# A nanobody against the phage protein Excise

A binder at this site on Excise, a protein from an unclassified Caudoviricetes phage, faced a mixed chemical problem: exposed strand backbone, aromatic rings and positively charged arginines lay side by side, each calling for a different partner. The structures and outcomes here were computed, not measured, with each effect read from a comparison of predicted interfaces.

Target sequence: MTVKQAVRYMTSEDVAESLGTTPKNVRNKAVEYVQTQGRRGLRGFQTGPKGRWRFRPSDVEAFAEGRLVK

Starting nanobody: EVQLVESGGGLVQAGDSLRLSCTASGRTISTSIVAWFRQAPGKEREFVSVIYPDFEYTDYADSVRGRFSISADSAKNTVYLQMNSLKPEDTAVYYCAVADPRKAYIGYAAKDYDHWGQGTQVTVSS

Here is the predicted structure of the unmutated complex.
Amino acid sequence: MTVKQAVRYMTSEDVAESLGTTPKNVRNKAVEYVQTQGRRGLRGFQTGPKGRWRFRPSDVEAFAEGRLVK
Amino acid sequence: EVQLVESGGGLVQAGDSLRLSCTASGRTISTSIVAWFRQAPGKEREFVSVIYPDFEYTDYADSVRGRFSISADSAKNTVYLQMNSLKPEDTAVYYCAVADPRKAYIGYAAKDYDHWGQGTQVTVSS
């Protein structure tokens, strides 16, 4: 049986609140992930080149634990 | 080298269903942004649907929303486009495309995609 799970994304603001930082810092970490090809930063994606950032809770958790997300 | 091969096109009647496949080599689709575009004669390529499998993100052009469904099978490195309730205006060559891995944004324009398949023809007769 395949159970469809609702995907919940966090915004930069949600992440900032969770990590005790600013939305700007969160977005900077997202850009860092792209620029370093996953070696540093927080994995996320945008809906368009200037769209809002979206983050998975699991990736945010991995970032908070000091792990690189693939 | 990256290669994308579409299949599953054909000639069908209005109201029929078809399932298109896009199999990739040289790129892992589960970590990629993959889209379907279509091009009718005399028109520009237009966005149909997009999937980012690792994020479980999908989106659709308004003209196909509710009728088409995009999915991925990571084990087969394949993206599918299930097309239901087909209409004559869906007649086009359908292309799959994959974005550069250094892009982290969902692209809705053809220029946002770096590698393209050869296309598969879908013809819907009334």
């Amino acid at each position: 049986m395949t159970v469809k799970q609702a995907v919940r994304y966090m915004t930069s603001e949600d992440v900032a609140e969770s990590l005790g930082t600013t939305p700007k810092n969160v977005r900077n970490k997202a850009v860092e992930y792209v620029q370093t090809q996953g070696r540093r930063g927080l994995r996320g994606f945008q809906t368009g080149p200037k769209g809002r950032w979206r983050f998975r809770p699991s990736d945010v958790e991995a970032f908070a634990e000091g792990r690189l997300v693939k | 080298e990256v290669q994308l091969v579409e299949s599953g096109g054909g000639l069908v009647q209005a109201g029929d269903s078809l399932r298109l496949s896009c199999t990739a080599s040289g790129r892992t689709i589960s970590t990629s942004i993959v889209a379907w575009f279509r091009q009718a004669p005399g028109k520009e390529r237009e966005f149909v649907s997009v999937i980012y499998p690792d994020f479980e993100y999908t989106d659709y052009a308004d003209s196909v929303r509710g009728r088409f469904s995009i999915s991925a099978d990571s084990a087969k490195n394949t993206v599918y486009l299930q097309m239901n309730s087909l209409k004559p205006e869906d007649t086009a060559v359908y292309y799959c495309a994959v974005a550069d891995p250094r892009k982290a944004y969902i692209g809705y324009a053809a220029k946002d995609y770096d590698h393209w398949g050869q296309g598969t023809q879908v013809t819907v007769s009334s």

Residues are numbered sequentially along each chain, without an antibody numbering scheme. The nanobody's CDR2 loop (including positions 52–57) faced target V7, Y9, R43, F45 and R56, while CDR3 (including 100–106) ran along target Q46–G48. All mutations were in the nanobody. Each mutant was made from, and compared with, the template, meaning the best design so far.

## The CDR2 and CDR3 contacts

F55→W with Y57→Q sent computed binding far down. Both original CDR2 rings had rested against target Y9 and F45, and the mutant could not be placed reliably. Extra bulk at 55 or the missing ring at 57 could have been responsible.

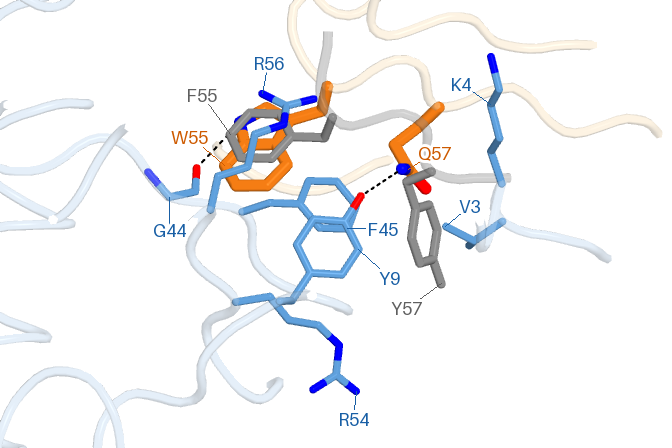
F55→W and Y57→Q near target Y9, F45 and R56, with old side chains gray, new ones orange and target residues blue. In every panel, a dashed line is a polar contact in that particular model; some don't hold up in repeat predictions, and the text doesn't count them.

I106→S, in CDR3, made a poorer predicted binder. Isoleucine had packed on target F45 and T47 and formed backbone hydrogen bonds with Q46 and G48; serine only grazed Q46. The nanobody's A104 also lost its bond to target Q46, and new packing by its Y108 did not compensate. The hydrophobic side chain probably held the loop in position for backbone pairing.

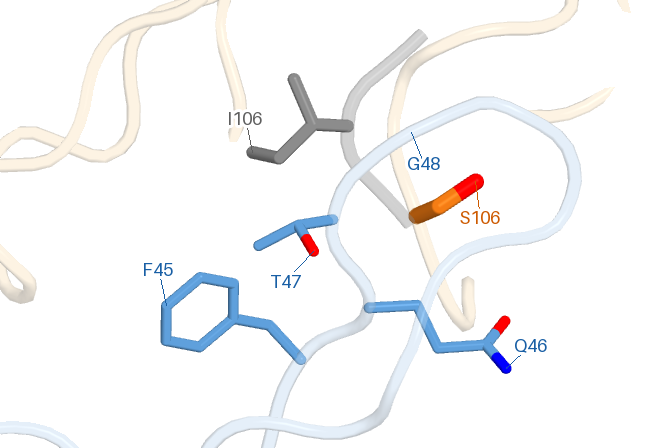
I106→S beside target F45, Q46, T47 and G48.

E56→V with Y105→L ranked far lower. The glutamate had touched target V7, and the tyrosine had covered target Q46, G48 and P49. A charge and a flat ring were removed together, and no dependable pose remained to show which mattered.

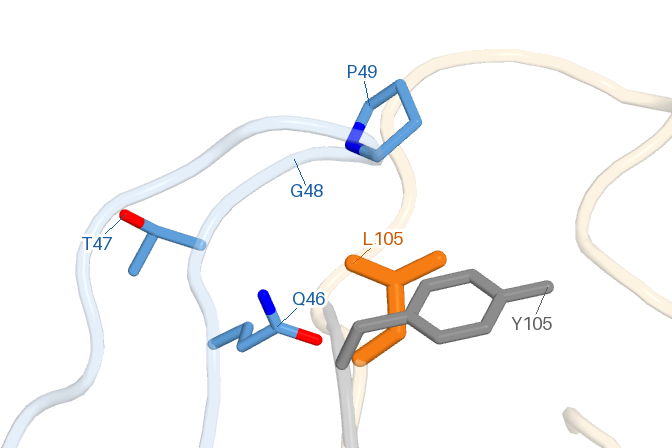
Y105→L beside target Q46, G48 and P49.

With D54→R, Y57→A and A104→M, computed binding dropped steeply and the placement became uncertain. D54 had formed a salt bridge with target R43, which another arginine would be expected to repel. The mutant also stripped a ring from target F45 and may have crowded target W53, where the small A104 sat.

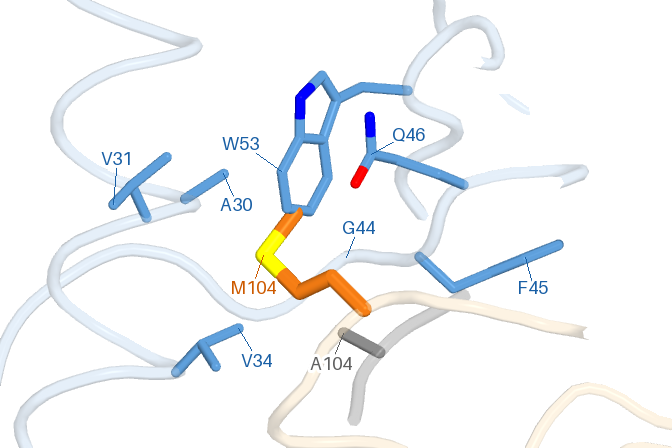
A104→M near target Q46 and W53, laid onto the template's pose.

## The arginine patch and the helical edge

F55→M gave a better predicted binder and became the template. Methionine kept the backbone hydrogen bond to target Y9 and the packing on R43, F45 and R56, but no longer packed on Y9 or G44. Next door, the nanobody's E56 gained a backbone hydrogen bond to target Y9, while its D54 lost packing on R43. A flexible chain may have settled between the arginines more easily than a rigid ring.

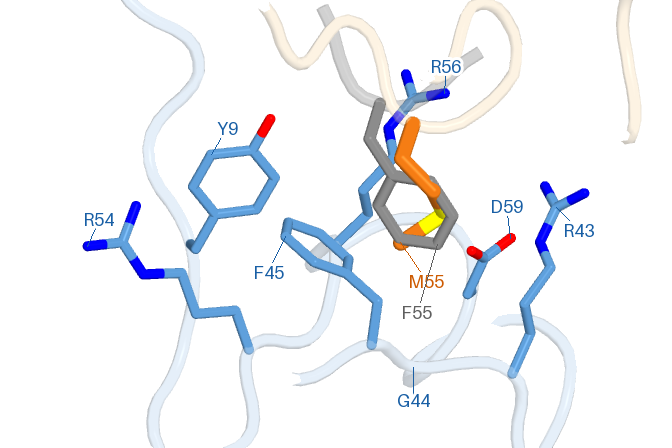
F55→M among target Y9, R43, F45 and R56.

D100→G with R102→L raised computed binding again, and both were carried forward. Position 100 had no steady target contact before or after. At 102, arginine had brushed V34 on the target's helix, whereas leucine brushed V34, Q35 and Q37. Such light contacts explained little, and neither mutation could be credited alone.

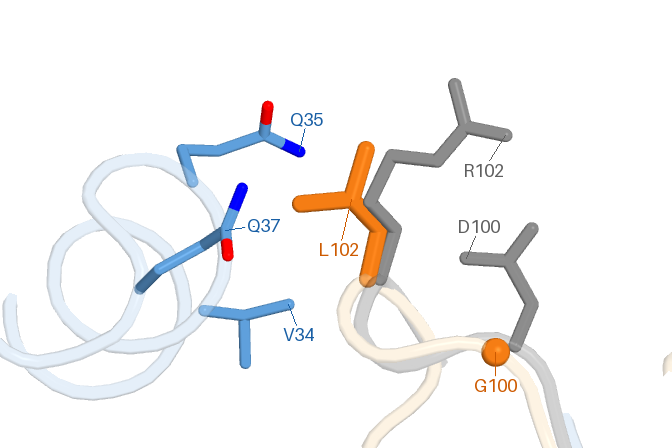
R102→L and D100→G near target V34, Q35 and Q37.

The mutant carrying D54→G, E56→D and Y105→N ranked far below the template. Aspartate preserved the contacts of E56, which by then included a salt bridge to target R56. Glycine, however, traded the salt bridge with target R43 for a backbone hydrogen bond, and asparagine packed only on target Q46, leaving G48 and P49. Either loss was a plausible cause.

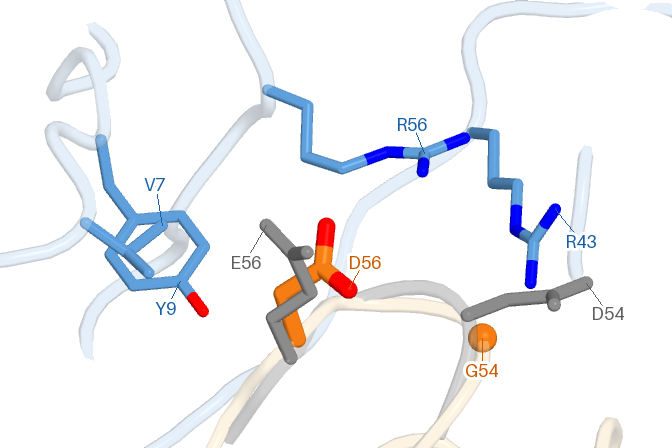
E56→D and D54→G near target V7, Y9, R43 and R56.

## Along the strand from F45 to G48

Y52→R, Y57→F and Y105→H together ranked higher and formed the next template. R52 only skimmed target F45, on which tyrosine had packed, and F57 kept target F45 and T47 but left Y9. H105 exchanged packing on target G48 and P49 for T47 and G51, retained Q46, and hydrogen-bonded to the G48 backbone. The nanobody's I106 lost its own bond to target G48, while L102 settled onto target V34. The gain belonged to the set as a whole.

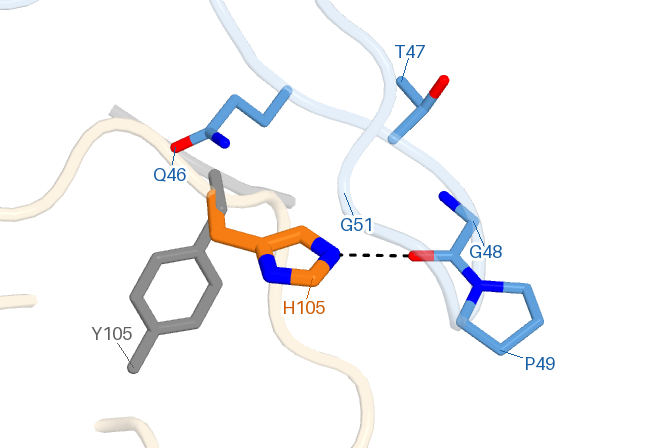
Y105→H beside target Q46, T47, G48, P49 and G51.

F57→V alone made a much poorer predicted binder, with no convincing pose. The phenyl ring had spanned target F45 and T47. Valine is hydrophobic too, so reach and a flat aromatic face were probably what this position needed.

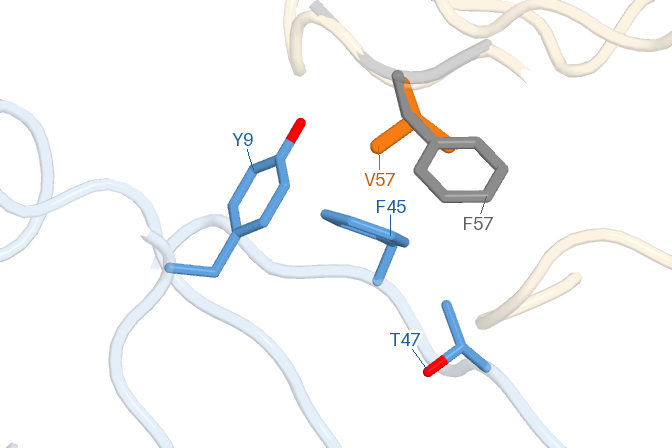
F57→V near target Y9, F45 and T47, laid onto the template's pose.

Computed binding fell sharply with D54→S, E56→T and A104→P, and the complex lost its definition. The acids that had paired with target R43 and R56 were both gone. Proline also lacks an amide hydrogen and restricts the backbone, which could have disrupted the pairing of position 104 with target Q46.

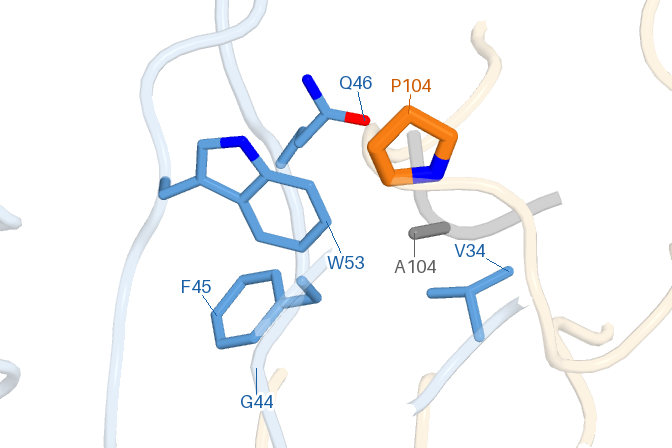
A104→P near target Q46 and W53, laid onto the template's pose.

L102→H, H105→F and I106→V ranked far lower as a group. Position 102 moved from target V34 to Q37. Phenylalanine, with no polar atoms in its ring, lost the hydrogen bond to target G48, along with packing on T47. Valine kept isoleucine's contacts and the nanobody's F57 regained target Y9, so suspicion fell mainly on 102 and 105.

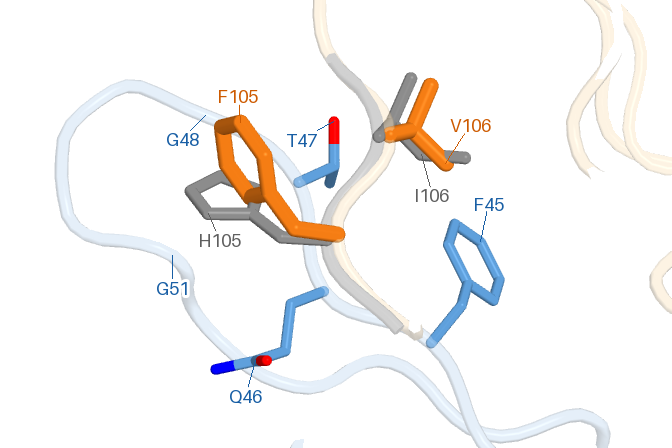
H105→F and I106→V along target F45–G48 and G51.

R52→L left computed binding about level, and the template kept arginine. Leucine packed on target F45, where arginine had been marginal. The nanobody's F57 gained a backbone hydrogen bond to target Y9, and its D54 lost packing on R43. The positive charge at 52 was apparently dispensable.

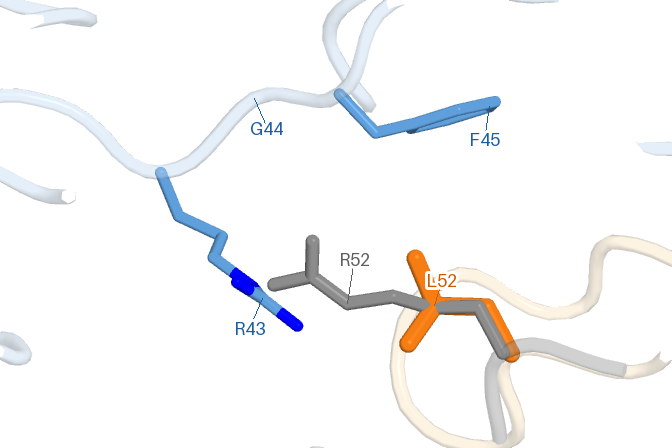
R52→L near target R43, G44 and F45.

D54→E with H105→W was a far poorer predicted binder and found no reliable placement. Each mutation enlarged a side chain while keeping its general character. The salt bridge to target R43, the fit beside target G48, or both may have depended on exact size.

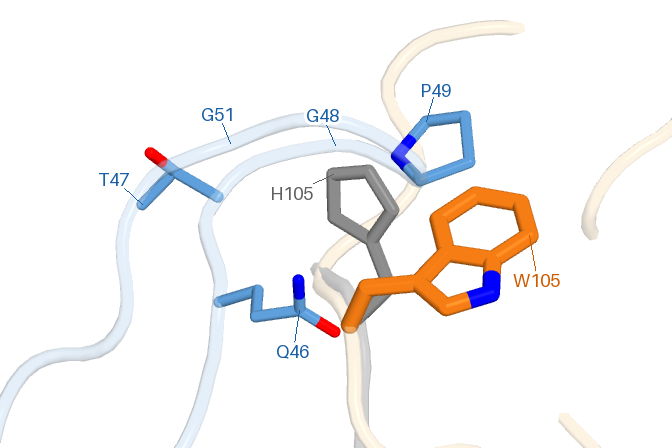
H105→W beside target Q46–P49 and G51.

For E56→Y with A104→G, computed binding went far down, again without a trustworthy pose. Tyrosine could not replace the charge facing target R56. Glycine removed the methyl group that had touched target W53 and may have loosened the backbone paired with Q46.

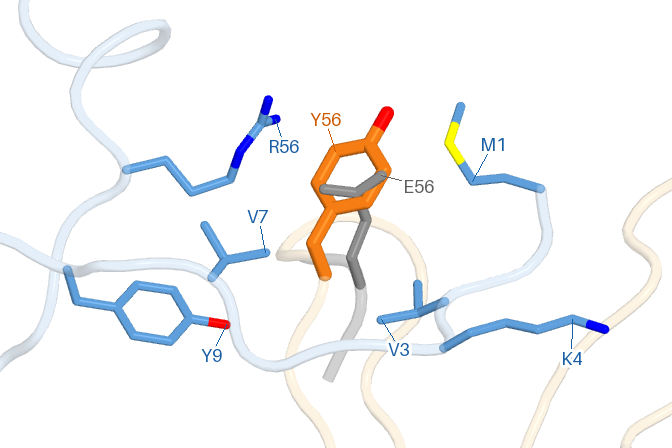
E56→Y near target V7, Y9 and R56.

H105→G by itself ranked far lower and left the binding mode unresolved. It deleted the ring that had packed on target Q46, T47 and G51 and hydrogen-bonded to G48. This side chain appeared to anchor CDR3, although glycine's flexibility may have added to the loss.

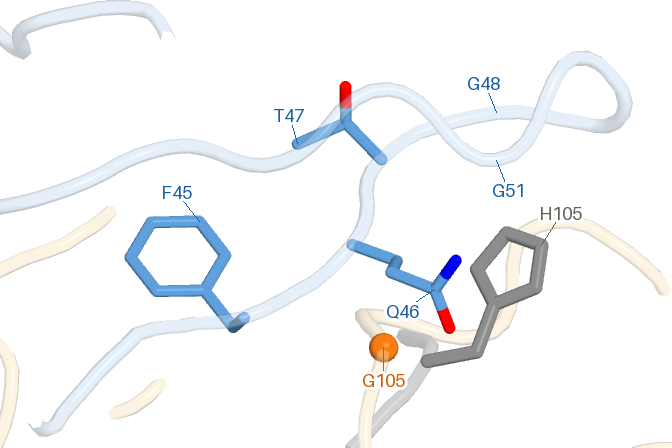
H105→G along target F45–G48 and G51.

## Side chains facing Y9, V34 and G48

M55→F with F57→Y, restoring both starting residues, lowered computed binding. Phenylalanine matched methionine's contacts, which in this template included target G44, and tyrosine added packing on target Y9. The nanobody's E56, however, lost its backbone hydrogen bond to target Y9, a possible source of the decline.

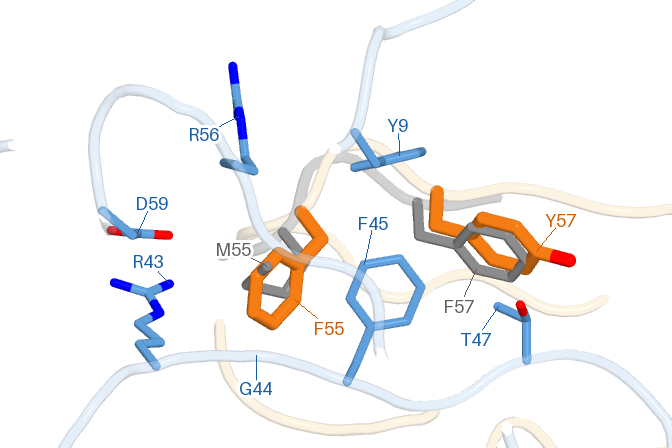
M55→F and F57→Y near target Y9, R43, F45, T47 and R56.

R52→T, P101→A and L102→I produced a much poorer predicted binder that could not be positioned with confidence. The original residues had made modest contacts, R52 near target F45, P101 near Q37 and L102 on V34. Altered loop shape, from removing proline or adding β-branched residues, was one possible explanation.

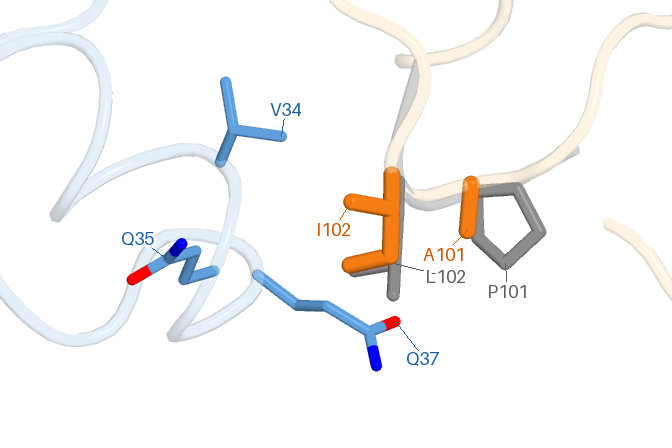
L102→I and P101→A near target V34, Q35 and Q37, laid onto the template's pose.

H105→Y ranked lower. Tyrosine reproduced the packing on target Q46, T47 and G51 and even the hydrogen bond to the G48 backbone. The contacts therefore did not explain the preference for histidine, whose smaller ring may simply have fitted better.

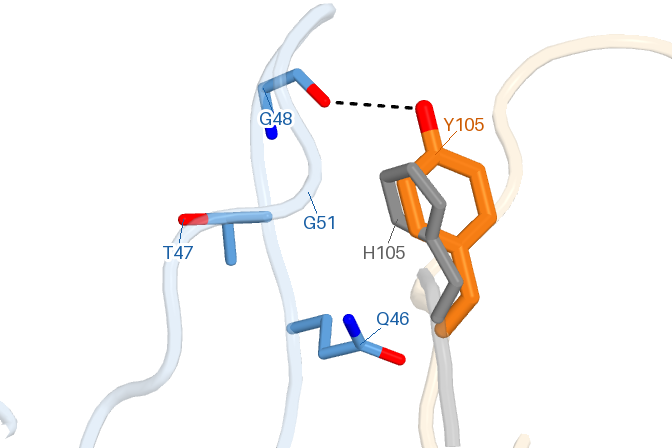
H105→Y beside target Q46, T47, G48 and G51.

M55→F on its own sent computed binding far down, although the contacts with target Y9, R43, G44, F45 and R56 all persisted. They offered no explanation, but the result agreed with the earlier gain from methionine. The decline had been milder alongside F57→Y, suggesting that these positions influenced each other.

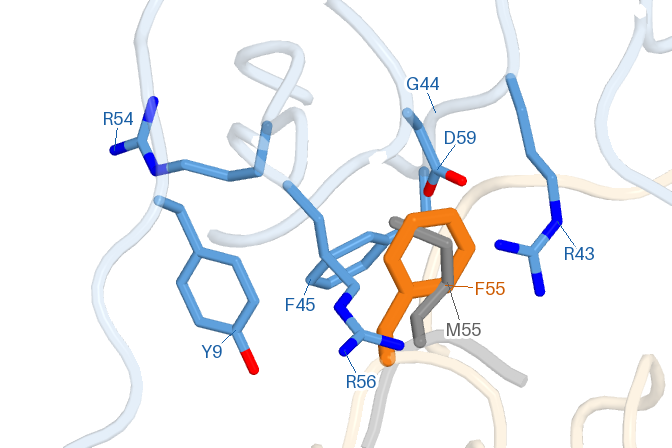
M55→F among target Y9, R43, G44, F45 and R56.

## What the site asked of a binder

The best design carried Y52→R, F55→M, Y57→F, D100→G, R102→L and Y105→H. It ranked far above the starting nanobody and had a confidently predicted interface.

Final nanobody: EVQLVESGGGLVQAGDSLRLSCTASGRTISTSIVAWFRQAPGKEREFVSVIRPDMEFTDYADSVRGRFSISADSAKNTVYLQMNSLKPEDTAVYYCAVAGPLKAHIGYAAKDYDHWGQGTQVTVSS

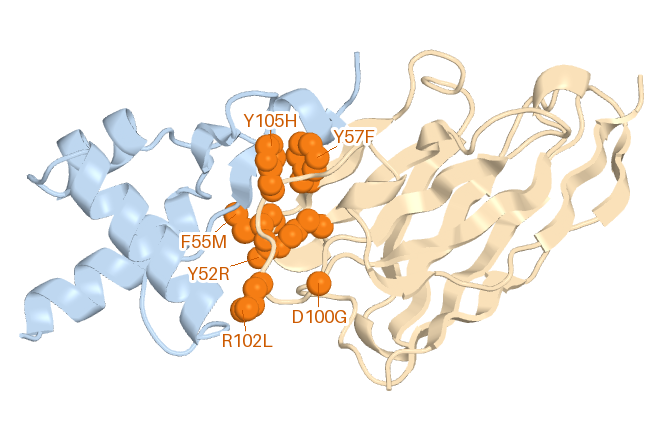
The final complex, with the target pale blue, the nanobody pale orange and side chains changed from the start as orange spheres.

In CDR2, the predictions favored flexible methionine at 55 between target R43 and R56, and an aromatic ring at 57 over target F45 and T47. The acids D54 and E56 paired with those arginines, though they were only ever mutated alongside other positions. Position 52 accepted arginine or leucine.

In CDR3, they favored compact, hydrogen-bonding histidine at 105 beside target G48, and hydrophobic isoleucine at 106 against target F45. A104 joined I106 in pairing with the target Q46 backbone, and L102 rested on target V34, although neither alanine nor leucine was tested in isolation.

The clearest things to avoid, by these predictions, were phenylalanine at 55, valine at 57, glycine or tyrosine at 105, and serine at 106. Mutants that removed either CDR2 acid or replaced A104 also all ranked far lower, with the blame unassigned among their mutations.